# Side-chain swaps in a nanobody against gamma-crystallin D

The surface this nanobody covers on gamma-crystallin D, an eye lens protein, consists of a β-sheet edge, a short helix and the loops around them. The target chain shown may be a single domain of the protein.

Target sequence: LSSPSLQITFYEDRGFQGRHYECSSDHANLQPYVGRCNSIRVDSGCWMLYEQPNFSGCQYFLRRGDYPDYQQWMGLSDSIRSCRLI

Starting nanobody (VHH, 126 residues): EVQLVESGGGLVQPGGSLRLSCAASGRISSDWGMAWFRQAPGQEREFVAGIMLSTEALLYADSVRGRFTNSRDNSKNTLYLQMNSLRAEDTAVYYCAARDLSGRDRRPFKEYADYWGQGTLVTVSS

Here is the predicted structure of the unmutated complex.
Amino acid sequence: LSSPSLQITFYEDRGFQGRHYECSSDHANLQPYVGRCNSIRVDSGCWMLYEQPNFSGCQYFLRRGDYPDYQQWMGLSDSIRSCRLI
Amino acid sequence: EVQLVESGGGLVQPGGSLRLSCAASGRISSDWGMAWFRQAPGQEREFVAGIMLSTEALLYADSVRGRFTNSRDNSKNTLYLQMNSLRAEDTAVYYCAARDLSGRDRRPFKEYADYWGQGTLVTVSS
Repeated sequence: LSSPSLQITFYEDRGFQGRHYECSSDHANLQPYVGRCNSIRVDSGCWMLYEQPNFSGCQYFLRRGDYPDYQQWMGLSDSIRSCRLI
Repeated sequence: EVQLVESGGGLVQPGGSLRLSCAASGRISSDWGMAWFRQAPGQEREFVAGIMLSTEALLYADSVRGRFTNSRDNSKNTLYLQMNSLRAEDTAVYYCAARDLSGRDRRPFKEYADYWGQGTLVTVSS
């Protein structure tokens, strides 16, 4: 709140709509917080995202920017299950 | 029409490195993705790494993440694949591919692409 933090926001629906979850640290399991993910906003930092929990499966690398649908990160589906800050 | 030409393949020892290049000619816009695929003898062609040109987001197959890096030179319309820590199982013909993602087709890029290069052979052997 008082100082910038590294963060990425996962949105349920395209165009940054629907429920969202703001994340500023590594998560080995995003399932409790993120169901479907159809848009992403990276406010700072660079992030590795994974299709499966525990940093498994195909890996996406996203730098700061707006990703209004999953084609923008070449996503295979609307499923992102772990993330790691670089 | 788009043409893709790969180069940089060769023979390398396990643990070594190679850098592949894919020179694209023709019109490729920011609404396109580009990728590397590979095919070993007797196996189906498999996705290796991709880049979305508008966002520069990168996608890597599980088998190569942490070892391979995609990058692009916008001024030369060229895609690079830096391959480090090479293993015998990386031996394959590597293909550059491109796809226009602006349409309504939502099939994953890993399943097919609009344009393909001729391939460049990488052999990892002691």

Numbering runs sequentially along each chain, with no antibody scheme. All structures and binding outcomes here are computed, not measured.

In the starting model, binder L58 and Y60 pair backbone to backbone with target F61 and Q59. CDR2 also reaches the target's helix at Q72 and W73, while CDR3 lies over target Q71, M74 and L76. Each round makes its swaps in the parent, the best design so far, and is compared with it.

## Round 1: E56M/D105S

Binder E56, in CDR2, forms a salt bridge with target R63, and binder D105, in CDR3, only grazes target Q71. Once E56M/D105S is introduced, the nanobody is predicted to bind more weakly.

M56 hardly reaches R63. Binder S105 makes a backbone hydrogen bond to Q71, while binder R106 stops packing against that residue. The lost charge pair is a likely cost, though the two swaps cannot be separated here. The parent stays.

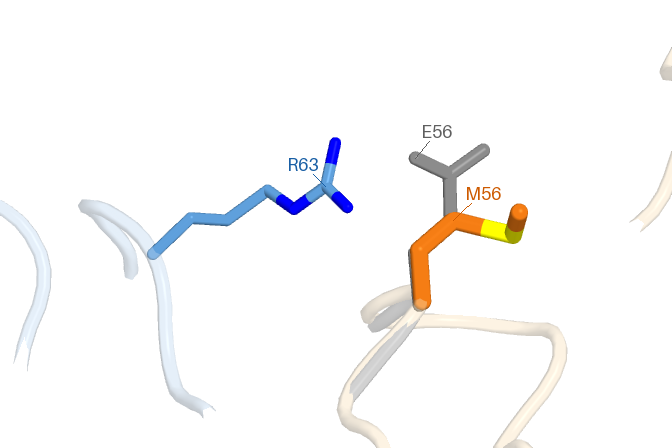
E56M beside target R63, with the old side chain in gray, the new one in orange and target residues in blue. Only one of the repeated predictions is pictured each time, with dashes for its possible hydrogen bonds; the discussion ignores those that don't recur across predictions.

## Round 2: M52S

Binder M52, in CDR2, rests against target Q72 and M74. In the computed comparison, M52S weakens binding.

S52 keeps only the M74 contact. At target Q71, binder D105 gains a backbone hydrogen bond and binder R106 loses its packing. One possible cost is a hydroxyl placed near the nonpolar M74 with no partner to bond to. The swap is dropped.

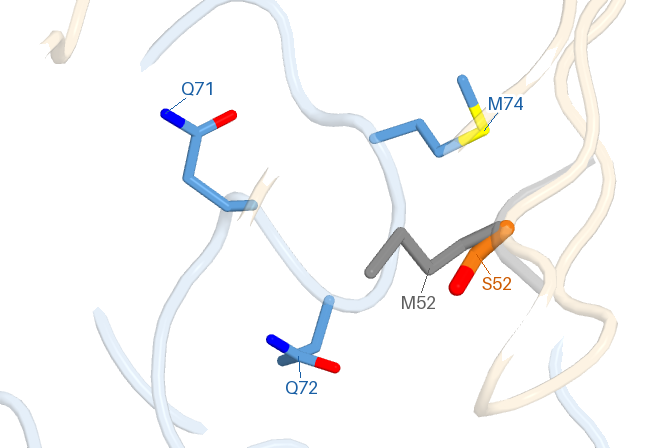
M52S with target Q71, Q72 and M74.

## Round 3: A57L/F109L

Binder A57, in CDR2, tucks against target L62 and W73, and binder F109, in CDR3, lies on target M74. Variant A57L/F109L is predicted to be strongly affinity-lowering.

The model finds no reliable placement for this binder, so there are no new contacts to read. Leucine may crowd the space alanine occupies, or cover M74 less well than an aromatic ring does. Neither swap is kept.

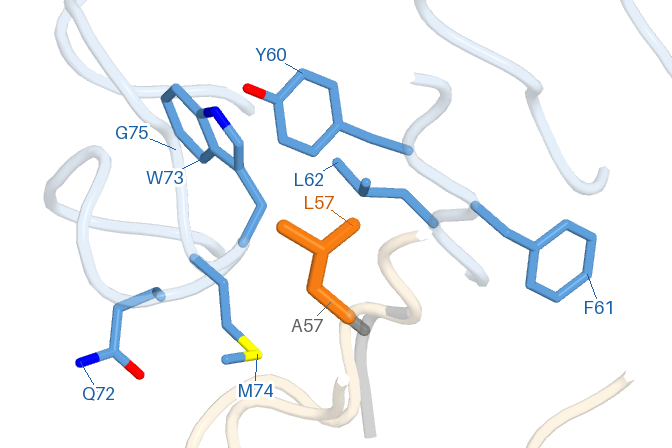
A57L laid onto the parent's pose, near target F61, L62, W73 and M74.

## Round 4: A57G

This swap removes the methyl group that binder A57 sets against target L62 and W73. With A57G in place, the nanobody becomes a much weaker binder in the prediction.

The docking is again uncertain, this time from a single swap. Glycine offers no side chain to pack and loosens the backbone just before the strand pairing. Together with round 3, this suggests a snug site suited to a methyl group. A57 remains.

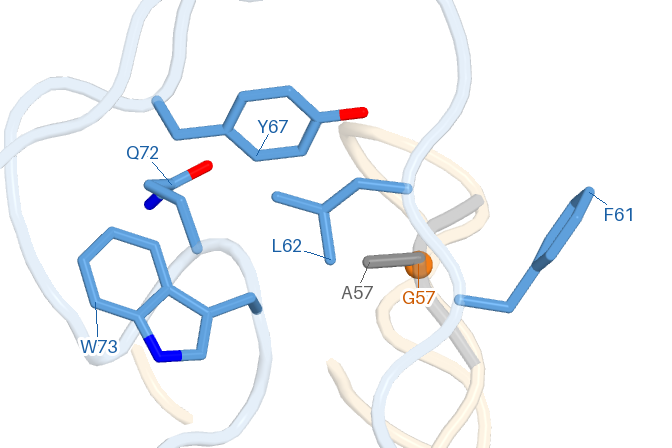
A57G laid onto the parent's pose, with target L62, W73 and neighboring residues.

## Round 5: L58G

Binder L58, in CDR2, meets target F61 twice, through a backbone hydrogen bond and through side-chain packing. Modelling predicts that L58G weakens binding.

G58 preserves the hydrogen bond but loses the packing. Backbone pairing therefore seems to be only part of this position's value: leucine also covers the aromatic ring and favors a strand shape more than glycine does. The parent is unchanged.

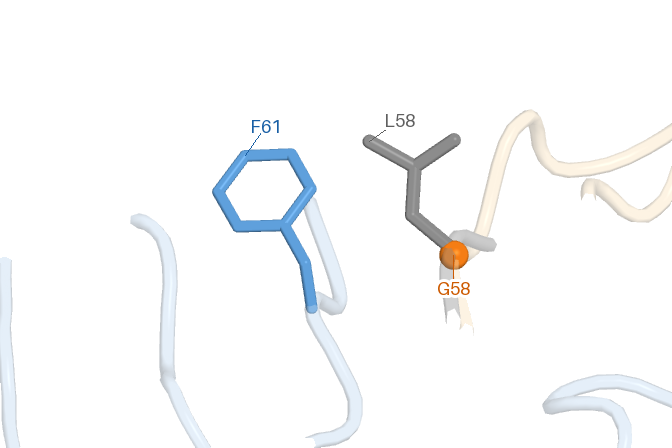
L58G next to target F61.

## Round 6: I51L/R106W

Binder I51, in CDR2, just brushes target M74. Binder R106, in CDR3, packs against target Q71 and sits near the like charge of target R14. Variant I51L/R106W comes out as roughly affinity-preserving in the model.

L51 remains marginal to the interface. W106 lies against both R14 and Q71, and binder D105 adds a backbone hydrogen bond to Q71. Replacing a like-charge pairing with ring packing looks favorable, and the contacts do not explain why no gain follows. The parent is retained.

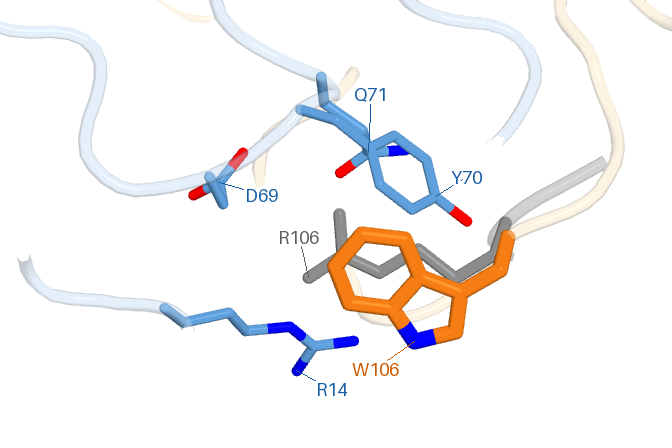
R106W among target R14, D69, Y70 and Q71.

## Round 7: M52T/P108D

Binder M52 spans target Q72 and M74, while binder P108, in CDR3, makes glancing contact with target L76. Once M52T/P108D is introduced, predicted binding becomes far weaker.

T52 touches M74 but not Q72, and D108 presses against L76. A carboxylate beside leucine is probably costly to strip of water, and losing proline may loosen CDR3. Threonine could also share serine's drawback at 52, so the loss cannot be assigned to one swap. Both are discarded.

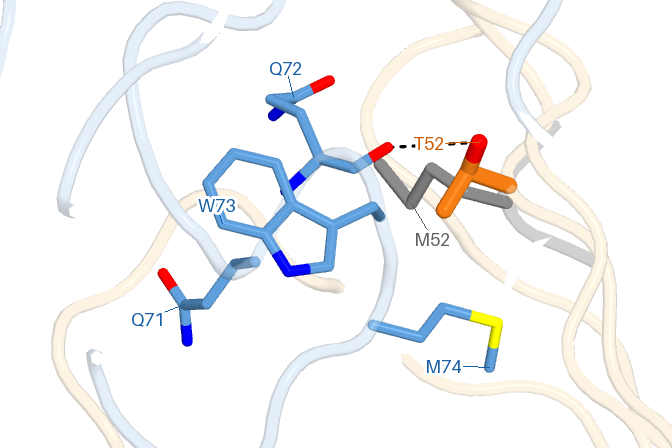
M52T with target Q71, Q72, W73 and M74.

## Round 8: S54P/R106H

Binder S54, in CDR2, hydrogen-bonds to target Q72, and binder R106 sits against target Q71, close to R14. The calculation predicts that S54P/R106H weakens binding sharply.

No dependable pose emerges. Proline removes the hydroxyl and restricts the backbone, which could distort the CDR2 turn. Since position 106 accepted tryptophan in round 6, S54P is the likelier cause, but histidine is not tested alone. The parent stands.

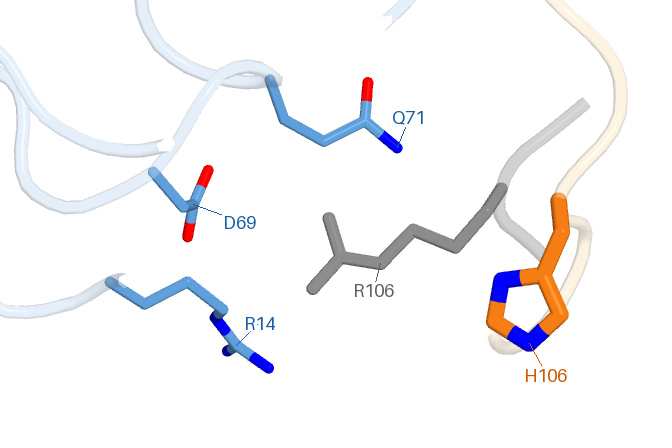
R106H laid onto the parent's pose, near target R14, D69 and Q71.

## Round 9: E56W

Binder E56, the salt-bridge partner of target R63, now changes on its own. Variant E56W is predicted to be affinity-lowering.

Tryptophan can stack on arginine, but W56 scarcely contacts R63. Both uncharged replacements tried here give up the salt bridge and put little in its place, which suggests that the negative charge is what counts. E56 stays.

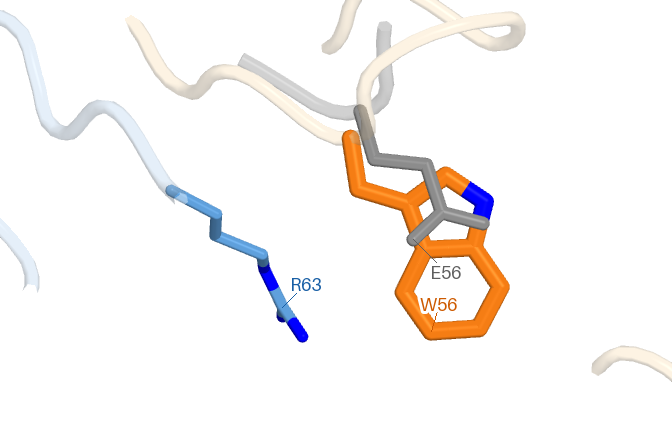
E56W beside target R63.

## Round 10: S54D/T55S

Binder S54 hydrogen-bonds to target Q72. Its CDR2 neighbor T55 packs against target Y67 and hydrogen-bonds to the Q72 backbone. With S54D/T55S introduced, the nanobody is expected to bind much more weakly.

The model cannot settle on a bound arrangement. Serine keeps threonine's hydroxyl but lacks its methyl, which may be needed against Y67, and aspartate brings a negative charge near target D66. Either could contribute, and neither is carried forward.

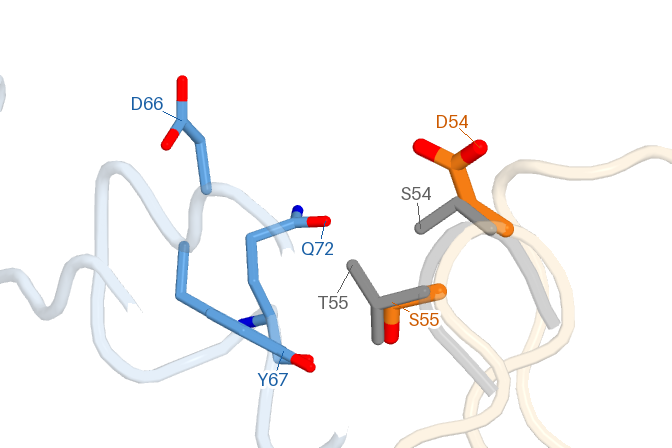
S54D and T55S laid onto the parent's pose, with target D66, Y67 and Q72.

## Round 11: T55Q

Here binder T55 alone changes, at its site between the target's Y67 ring and Q72 backbone. In the computed comparison, T55Q greatly weakens binding.

The resulting pose is too uncertain to interpret. Glutamine can donate hydrogen bonds, but its amide lies farther from the main chain than threonine's hydroxyl. The site probably needs a short side chain that packs and bonds at once. The parent keeps T55.

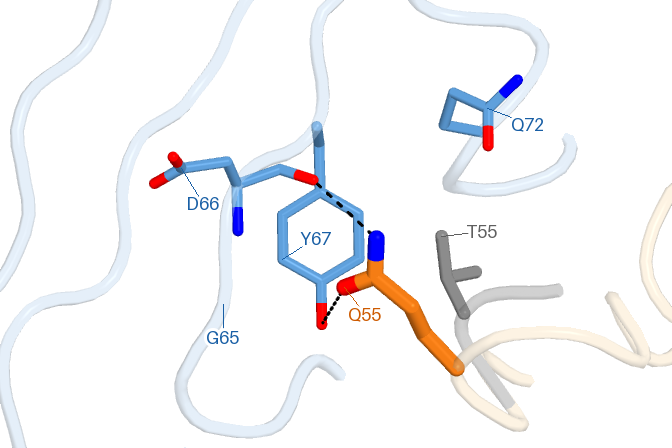
T55Q near target G65, D66, Y67 and Q72.

## Round 12: S54Q/K110Y

Binder S54 bonds to target Q72, and binder K110, in CDR3, leans on target L76. Variant S54Q/K110Y is modelled as strongly affinity-lowering.

Y110 packs against L76 and hydrogen-bonds to its backbone, but Q54 finds no stable partner. Binder T55 also loses its bond to the Q72 backbone, and binder R106 its packing on target Q71. Disruption around the CDR2 turn plausibly outweighs the new bond, although neither swap is isolated. The variant is set aside.

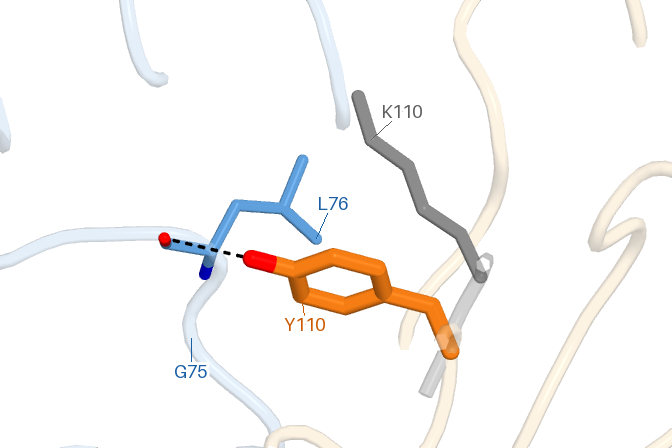
K110Y with target G75 and L76.

## Round 13: M52A

Binder M52, which contacts target Q72 and M74, is cut back to a methyl group. Once M52A is introduced, the nanobody is predicted to bind neither more tightly nor more weakly.

A52 touches only M74. Binder R106 trades its packing on target Q71 for a backbone hydrogen bond to target Y70. Alanine loses the Q72 contact just as serine and threonine do, so that loss alone does not explain their results, and an unpaired hydroxyl may be the difference. The parent stays.

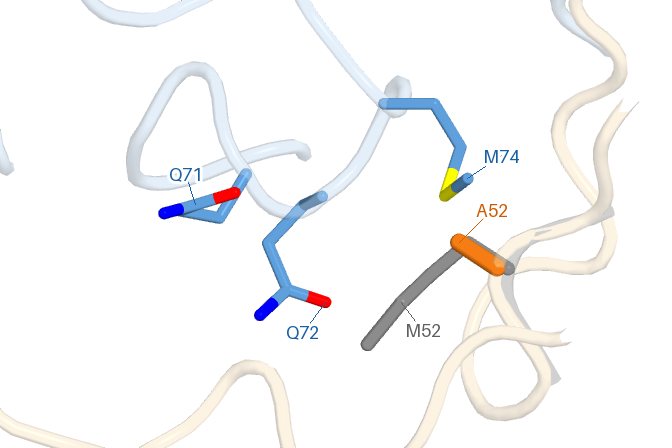
M52A with target Q71, Q72 and M74.

## Round 14: L101Y/A113V

Both positions lie in CDR3, where binder L101 skims target Q71 and binder A113 has no consistent contact with the target. Modelling predicts that L101Y/A113V strengthens binding.

Y101 packs against Q71, while V113 still makes no lasting contact. Binder D105 and R106 gain backbone hydrogen bonds to target Q71 and Y70, respectively, and binder K110 leaves target L76. The broad tyrosine ring may help seat CDR3 on the helix, though valine could be shaping the loop indirectly. This variant becomes the parent.

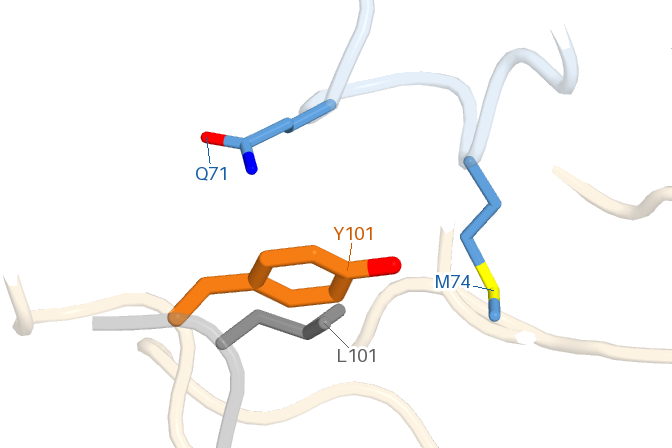
L101Y beside target Q71 and M74.

## Round 15: M52N

In the new parent, binder M52 still rests on target Q72 and M74. Variant M52N is predicted to be affinity-enhancing.

N52 keeps both contacts and adds a hydrogen bond to the backbone of target Q71. Binder T55 gains packing against Q72, while binder S54 loses its hydrogen bond there. Asparagine's amide apparently reaches a backbone partner that the shorter hydroxyl side chains miss and that methionine and alanine cannot use. M52N joins L101Y/A113V in the parent.

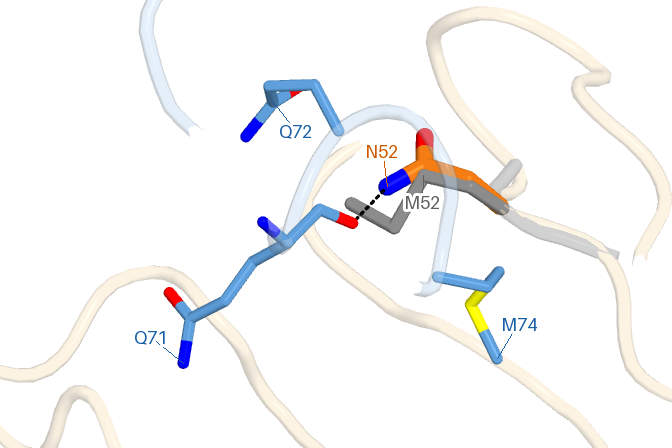
M52N with target Q71, Q72 and M74.

## Round 16: T55I/R106S

Binder T55 now packs against target Y67 and Q72 and bonds to the Q72 backbone. Binder R106, still near target R14, makes a backbone hydrogen bond to target Y70 and another hydrogen bond to Q71. Once T55I/R106S is introduced, the nanobody becomes a far weaker binder by prediction.

The model yields no trustworthy complex. Isoleucine keeps threonine's branching but lacks its hydroxyl, and serine gives up arginine's reach. The result fits the sensitivity of position 55 in round 11, though R106S may contribute. Both swaps are dropped.

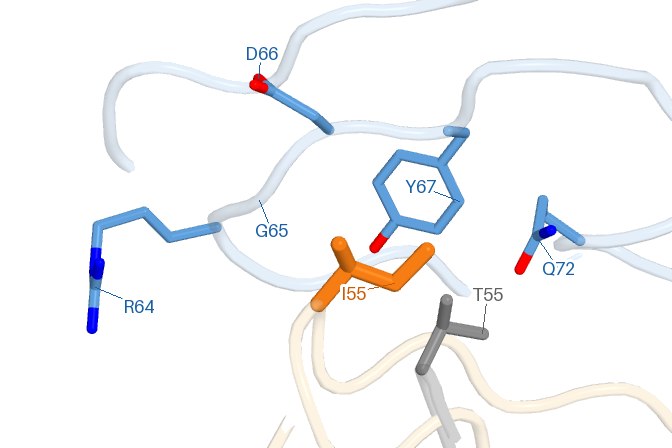
T55I near target R64, D66, Y67 and Q72.

## What the predictions favor on this target

The best design is the round 15 variant, M52N/L101Y/A113V. It is predicted to bind far better than the start, with a confidently modelled interface.

Final sequence: EVQLVESGGGLVQPGGSLRLSCAASGRISSDWGMAWFRQAPGQEREFVAGINLSTEALLYADSVRGRFTNSRDNSKNTLYLQMNSLRAEDTAVYYCAARDYSGRDRRPFKEYVDYWGQGTLVTVSS

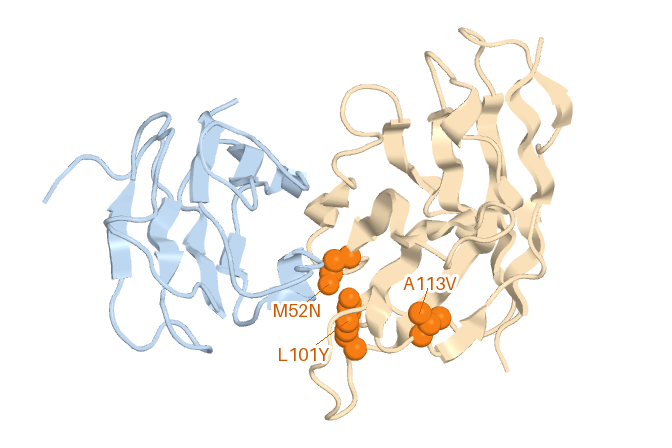
The final complex, with the target in pale blue, the binder in pale orange and side chains that differ from the start as orange spheres.

The predictions favor an interface built on CDR2. Along the target's strand, they call for backbone pairing from binder L58 and Y60, a hydrophobic side chain at 58 against target F61, and an acid at 56 facing target R63. Binder L59, D62 and R65 extend this contact but are never varied.

At the target's helix, the preference is for compact side chains: alanine at binder 57 against W73, threonine at 55 for both Y67 packing and the Q72 backbone bond, and asparagine at 52 to reach the Q71 backbone. Serine is the safest choice at 54, although its replacements all come paired with other swaps. In CDR3, the best design has tyrosine at 101, introduced together with V113, covering target Q71 and M74. Binder P108 and F109 lie on the nonpolar patch formed by target L76 and M74.

The models argue against glycine at binder 57 or 58, uncharged residues at 56, serine at 52 and replacements for T55. With less certainty, they also disfavor bulk at 57 and an acid against target L76.